# Antibody mutations at the interface with an anti-sigma factor antagonist

The target was an anti-sigma factor antagonist from Lachnospiraceae, possibly a single domain of the protein. Its site was almost entirely helical and mixed hydrophobic side chains with charged and polar ones. The binder was an antibody Fv.

Target sequence: MEYQIQENCLTVFMPKEVDHYSSEKIKQDADKLIQKKHIKHMIFDFKNTDFMDSSGIGVIMGRYRLLSIIGGEIWAVHVSERLKKTLLMSGVGKYIHVCEEEEVR

Starting Fv: VH: QVQLVQSGAEVKKPGASVKVSCKAFGYTSTLYYIHWVRQAPGQGLEWVGWIYFNKGGTNYAQKFQGRVTMTRDTSISTAYMELSRLRSDDTAVYYCARQDLSYDDLDIWGQGTMVTVSS VL: DIQMTQSPSSVSASVGDRVTIACRASESVSLQLNWYQQRPGKAPQLLIYAASNLASGVPSRFSGSGSGTDFTLTINSLQPEDFATYYCQQRFGLTATFGGGTKLEIK

Heavy and light chain residues carry the prefixes H: and L:, and target residues have none. Numbering runs sequentially along each chain and follows no antibody scheme. All structures and binding effects here were computed and would need confirming by experiment.

Each mutant was made from the running best and compared with it.

## 1. L:L31T

This CDR-L1 mutation was predicted to strengthen binding greatly, and it was carried forward. Leucine and threonine both rested against target S54, so the contacts alone did not explain the gain. A smaller side chain with a hydroxyl may have been a better neighbour for the polar serine.

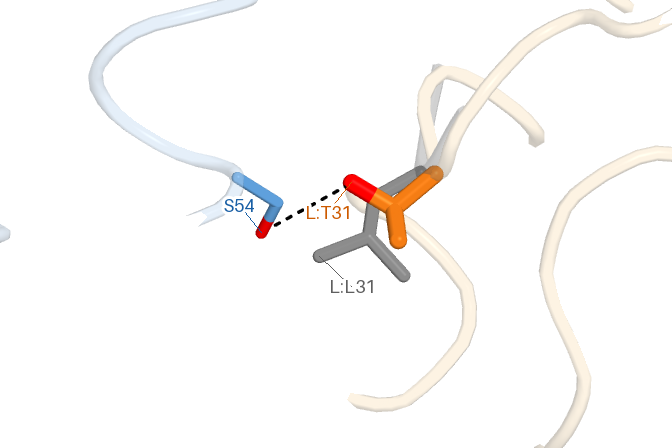
L:L31T beside S54, with the old side chain in gray, the new one in orange and the target in blue. The close-ups each come from a single predicted structure, whose polar contacts are dashed; the description keeps to bonds found in a majority of the models.

## 2. H:Y52L

Computed binding went down sharply with H:Y52L in CDR-H2. Leucine still reached target L66 and I69, as tyrosine had. With the partners unchanged, the cause was unclear, though a branched side chain may have covered this hydrophobic patch less well than a flat ring.

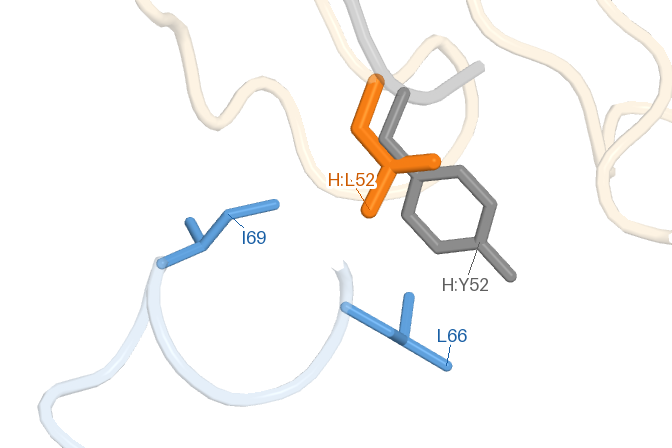
H:Y52L with target L66 and I69.

## 3. L:G93Y

The CDR-L3 mutant L:G93Y ranked far lower. Glycine had only grazed target M61, R65 and Y95, and with tyrosine the complex could not be modelled reliably. There was probably too little room for a ring, or the loop needed the backbone freedom of glycine.

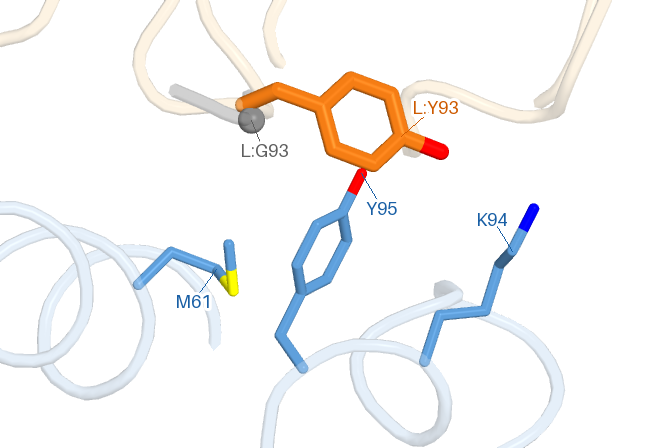
L:G93Y laid onto the earlier design's pose, with target M61, K94 and Y95.

## 4. L:F92H

L:F92H, also in CDR-L3, was predicted to be highly damaging. Phenylalanine had nestled among target M61, G91, V92 and Y95, while its backbone hydrogen-bonded to R65. Histidine kept only M61 and Y95, and a new contact between L:Q32 and M61 did not compensate. The smaller, more polar ring appeared to fill this hydrophobic site poorly.

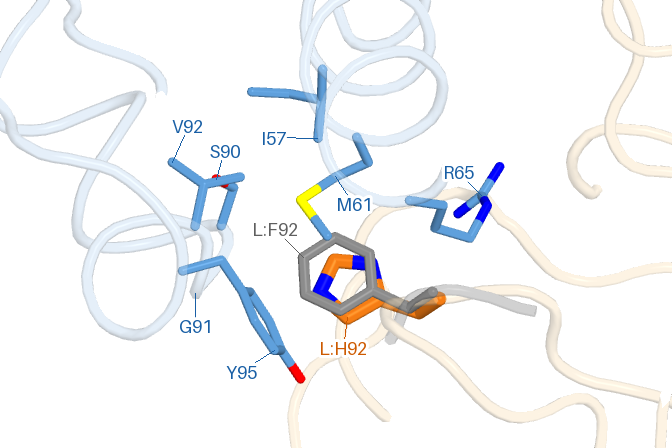
L:F92H among target M61, R65, G91, V92 and Y95.

## 5. H:Y33V

In CDR-H1, H:Y33V was expected to reduce affinity substantially. The tyrosine had made only light contact with target R65 and L66, and the valine mutant yielded no dependable structure. Such faint contacts did not account for the loss, but the ring may have helped to support neighbouring loops.

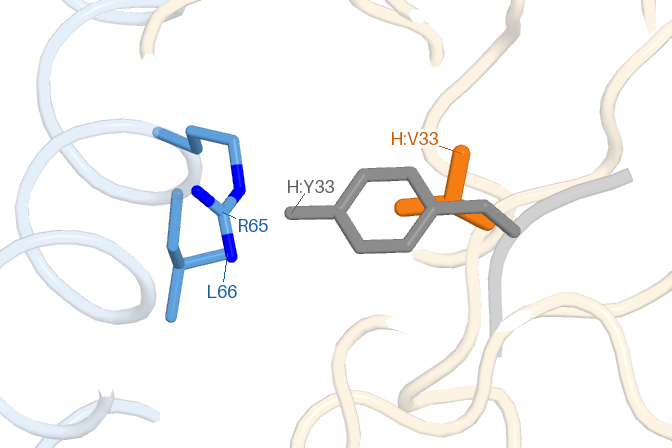
H:Y33V near target R65 and L66.

## 6. L:F92K

Predicted binding fell steeply with L:F92K. The mutant's placement on the target was uncertain, so its contacts could not be read. Lysine presumably made a poor substitute for the ring against M61, G91, V92 and Y95, and it would also have brought a positive charge near R65.

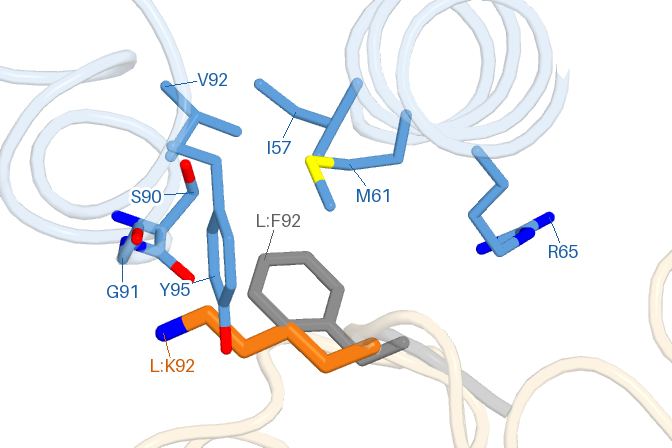
L:F92K superimposed on the earlier design's pose, with target M61, R65, V92 and Y95.

## 7. L:S30L

L:S30L in CDR-L1 ranked far below the running best. Serine had sat just within reach of target S54, I57 and S90, whereas leucine gave no trustworthy model of the complex. A residue with little contact may still have little space around it, and crowding was a plausible cause here.

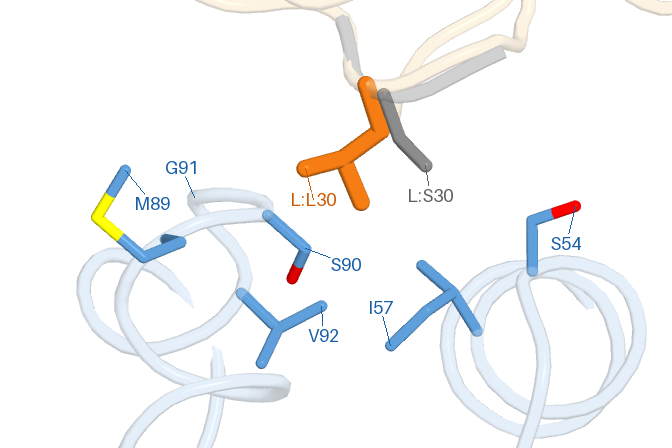
L:S30L laid onto the earlier design's pose, near target S54, I57 and S90.

## 8. L:E27F

The CDR-L1 mutation L:E27F was predicted to weaken binding severely. Glutamate had formed a salt bridge with target K94, which phenylalanine could not supply. No clear binding arrangement emerged for the mutant, but loss of the charge pair was the likeliest explanation.

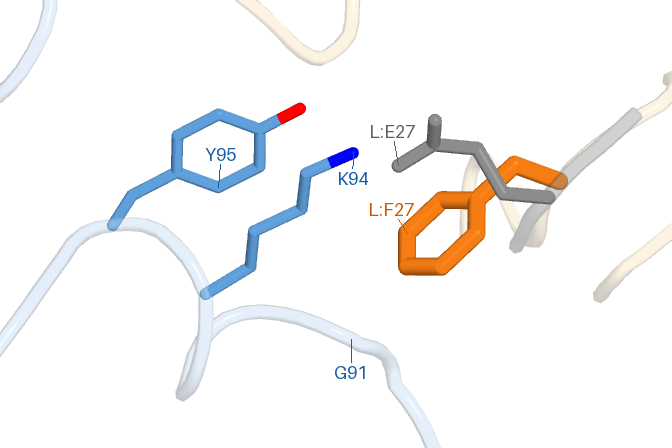
L:E27F with target G91, K94 and Y95.

## 9. H:S102W

With H:S102W in CDR-H3, computed binding went far down. The serine's backbone had hydrogen-bonded to target K27. Tryptophan lost that bond and instead lay across K27, Q28 and D31. Covering these polar residues with a large, mostly nonpolar ring probably cost more than the added contact returned.

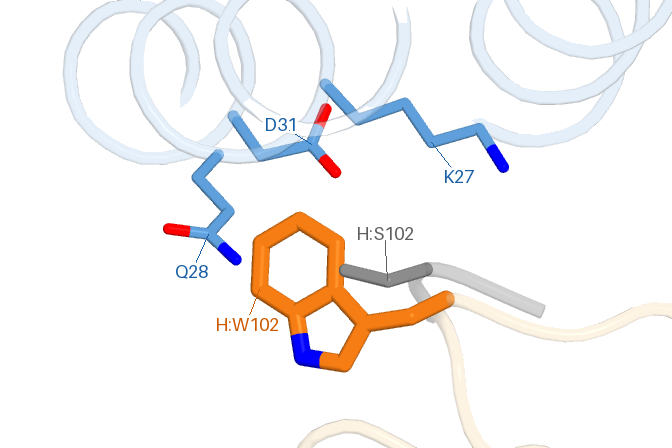
H:S102W beside target K27, Q28 and D31.

## 10. L:S30I

L:S30I was predicted to be very damaging. Serine had lightly brushed target S54, I57 and S90, and the isoleucine mutant could not be positioned with confidence. Together with the leucine result, this suggested that the position needed a small or polar residue.

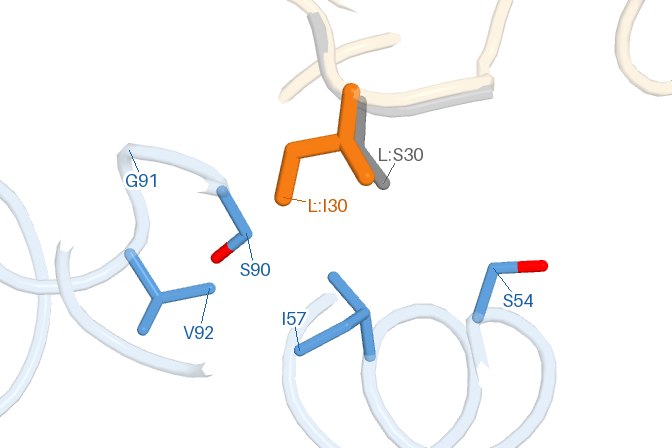
L:S30I overlaid on the earlier design's pose, with target S54, I57 and S90.

## 11. H:Y52F

H:Y52F was predicted to be tolerated, ranking about level with the running best, which kept its tyrosine. Phenylalanine preserved the contacts with target L66 and I69, and H:L31 gained one with Q35. Set beside the leucine mutant, this implied that the aromatic ring mattered and its hydroxyl was dispensable.

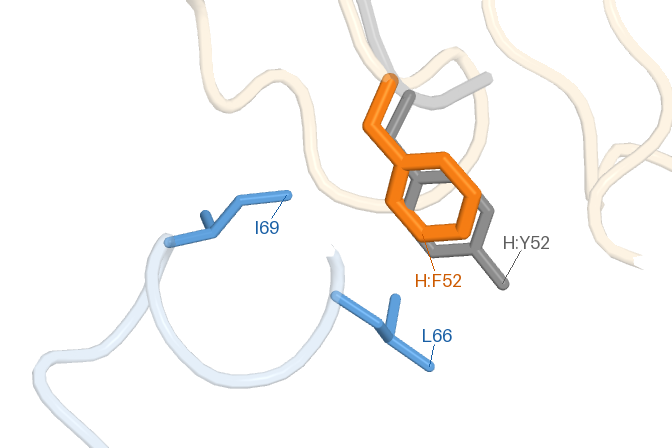
H:Y52F next to target L66 and I69.

## 12. L:R91D

The charge reversal L:R91D in CDR-L3 ranked much lower. Arginine had lain against target R65 despite their like charges, and had hydrogen-bonded to it through the backbone. Aspartate offered an opposite charge but produced no reliable complex. Its short side chain may have lacked the nonpolar surface of arginine's stem, or buried a charge without pairing it.

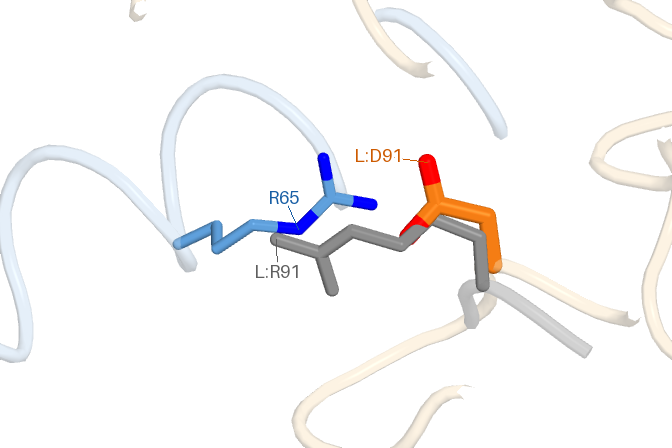
L:R91D with target R65.

## 13. H:N54D

H:N54D in CDR-H2 was expected to enhance affinity, and it joined L:L31T in the running best. Asparagine had scarcely met target Q35, whereas aspartate settled against it and formed a hydrogen bond. H:L31 also came into contact with Q35. The carboxylate was probably a stronger acceptor for the glutamine's amide.

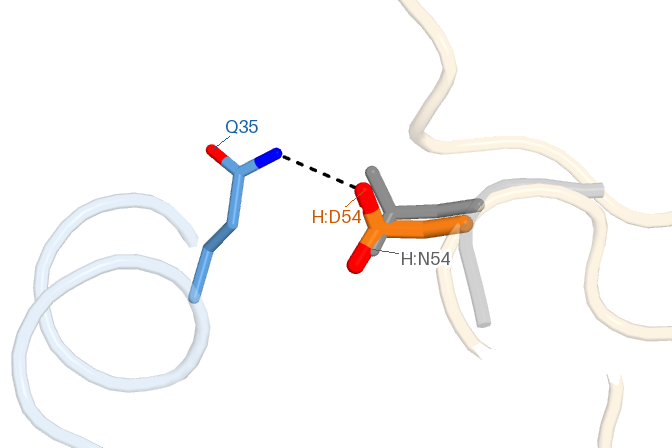
H:N54D beside target Q35.

## 14. H:L31R

Computed binding dropped markedly with H:L31R in CDR-H1. Arginine replaced leucine's packing against target Q35 with a hydrogen bond. Meanwhile H:D54 lost its hold on Q35, and H:L101 lost a backbone hydrogen bond to R63. The new bond seemed to come at the expense of a more useful network.

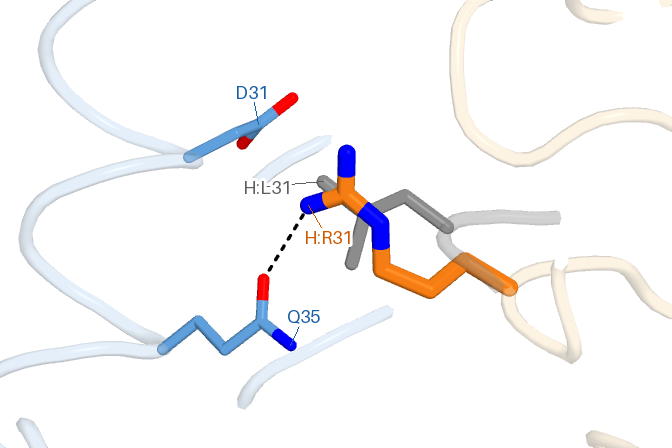
H:L31R with target D31 and Q35.

## 15. L:Q32Y

L:Q32Y in CDR-L1 was predicted to weaken binding greatly. Glutamine had hydrogen-bonded to target R65. Tyrosine instead bonded to the backbone of S54 and G58 and pressed against I57 and G58. L:F92 gained contact with I57 and L:G93 a backbone hydrogen bond to R65, but H:D54 parted from Q35. The added contacts made the loss hard to explain, although the larger ring may have shifted the whole Fv.

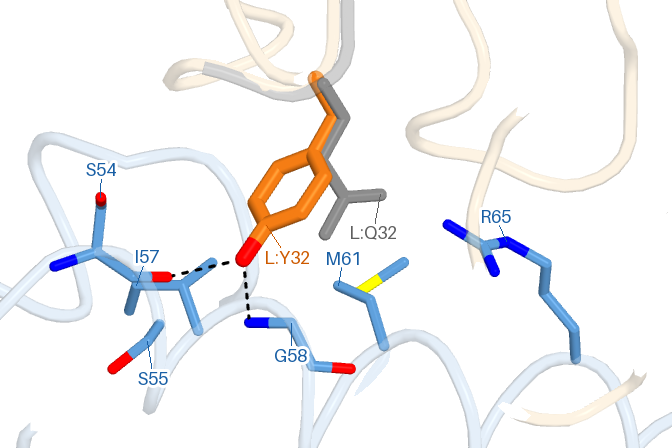
L:Q32Y among target S54, I57, G58 and R65.

## 16. L:R91L

L:R91L was predicted to be advantageous and became part of the running best. Leucine kept both the packing and the backbone hydrogen bond with target R65 while removing the like charge. H:Y33 and H:W50 closed in on R65, and L:S28 gained a hydrogen bond to the M89 backbone. In exchange, L:Q32 lost its bond to R65, and H:D54 lost its packing with Q35 but stayed hydrogen-bonded. Given the aspartate result, an uncharged side chain with nonpolar bulk appeared to suit this position.

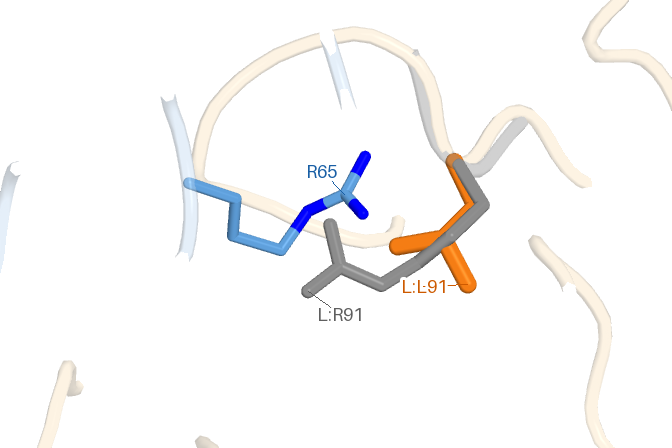
L:R91L next to target R65.

## 17. L:E27D

Computed binding was essentially unchanged by L:E27D, so glutamate stayed. Aspartate maintained the salt bridge with target K94. In light of the phenylalanine mutant, negative charge seemed to matter more here than side-chain length.

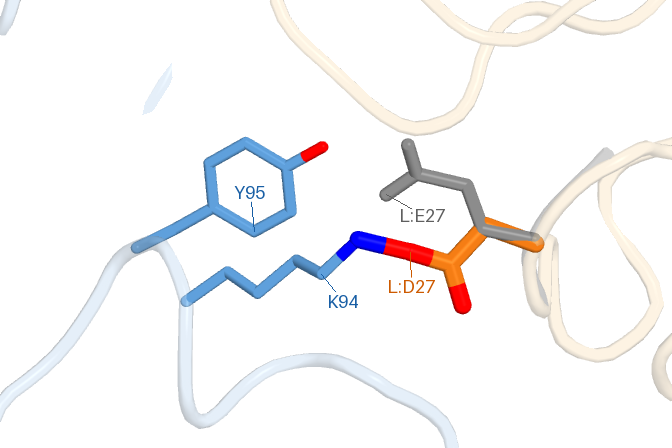
L:E27D with target K94 and Y95.

## 18. L:F92V

A large reduction in affinity was expected from L:F92V, for which no convincing bound structure emerged. Valine was hydrophobic but probably too short to span target M61, G91, V92 and Y95 as phenylalanine had. With histidine and lysine, it pointed to a need for both size and nonpolar character.

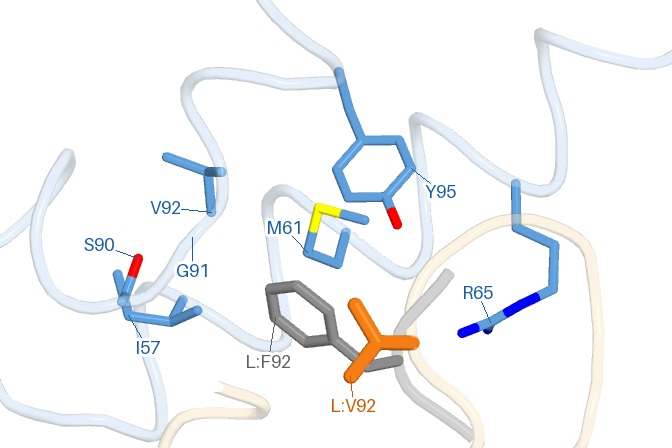
L:F92V laid onto the earlier design's pose, with target M61, G91, V92 and Y95.

## The best design

The best design overall carried L:L31T/H:N54D/L:R91L and ranked far higher than the start, with a confidently predicted interface.

Final Fv: VH: QVQLVQSGAEVKKPGASVKVSCKAFGYTSTLYYIHWVRQAPGQGLEWVGWIYFDKGGTNYAQKFQGRVTMTRDTSISTAYMELSRLRSDDTAVYYCARQDLSYDDLDIWGQGTMVTVSS VL: DIQMTQSPSSVSASVGDRVTIACRASESVSTQLNWYQQRPGKAPQLLIYAASNLASGVPSRFSGSGSGTDFTLTINSLQPEDFATYYCQQLFGLTATFGGGTKLEIK

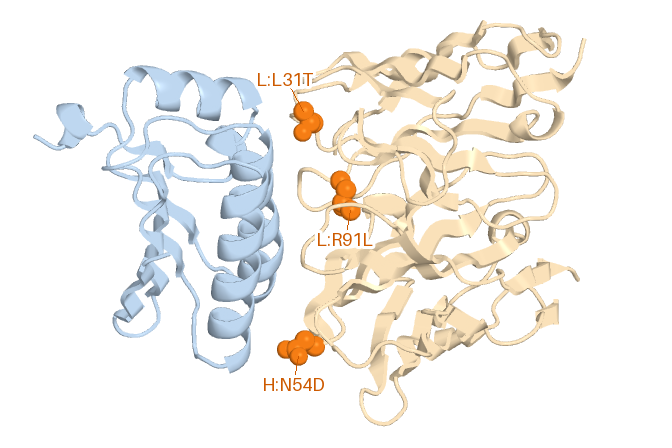
The whole final complex, with the target in pale blue, the binder in pale orange and the side chains that differ from the start as orange spheres.

## What this target wanted from a binder

The predictions favored an interface built around target R65. H:D104 supplied a salt bridge, the backbones of L:L91, L:F92 and L:G93 supplied hydrogen bonds, and H:Y33, H:W50, L:L91 and L:L94 surrounded it. At L:91, leucine was preferred to either charged residue tried.

On the hydrophobic patches, the models favored aromatic rings: phenylalanine at L:92 against M61, G91, V92 and Y95, and tyrosine or phenylalanine at H:52 against L66 and I69. The polar residues were best served by compact or complementary partners. These were an acid at L:27 for K94, aspartate at H:54 for Q35 with H:L31 alongside, and threonine at L:31, which hydrogen-bonded to S54 in the final model.

The predictions argued against added bulk at L:S30, L:Q32, L:G93 and H:S102, aliphatic replacements for the rings at H:Y33, H:Y52 and L:F92, and positive charge at H:31 or L:92. Mutants that made new contacts while giving up existing hydrogen bonds often ranked lower, so each mutation was best judged across the whole interface.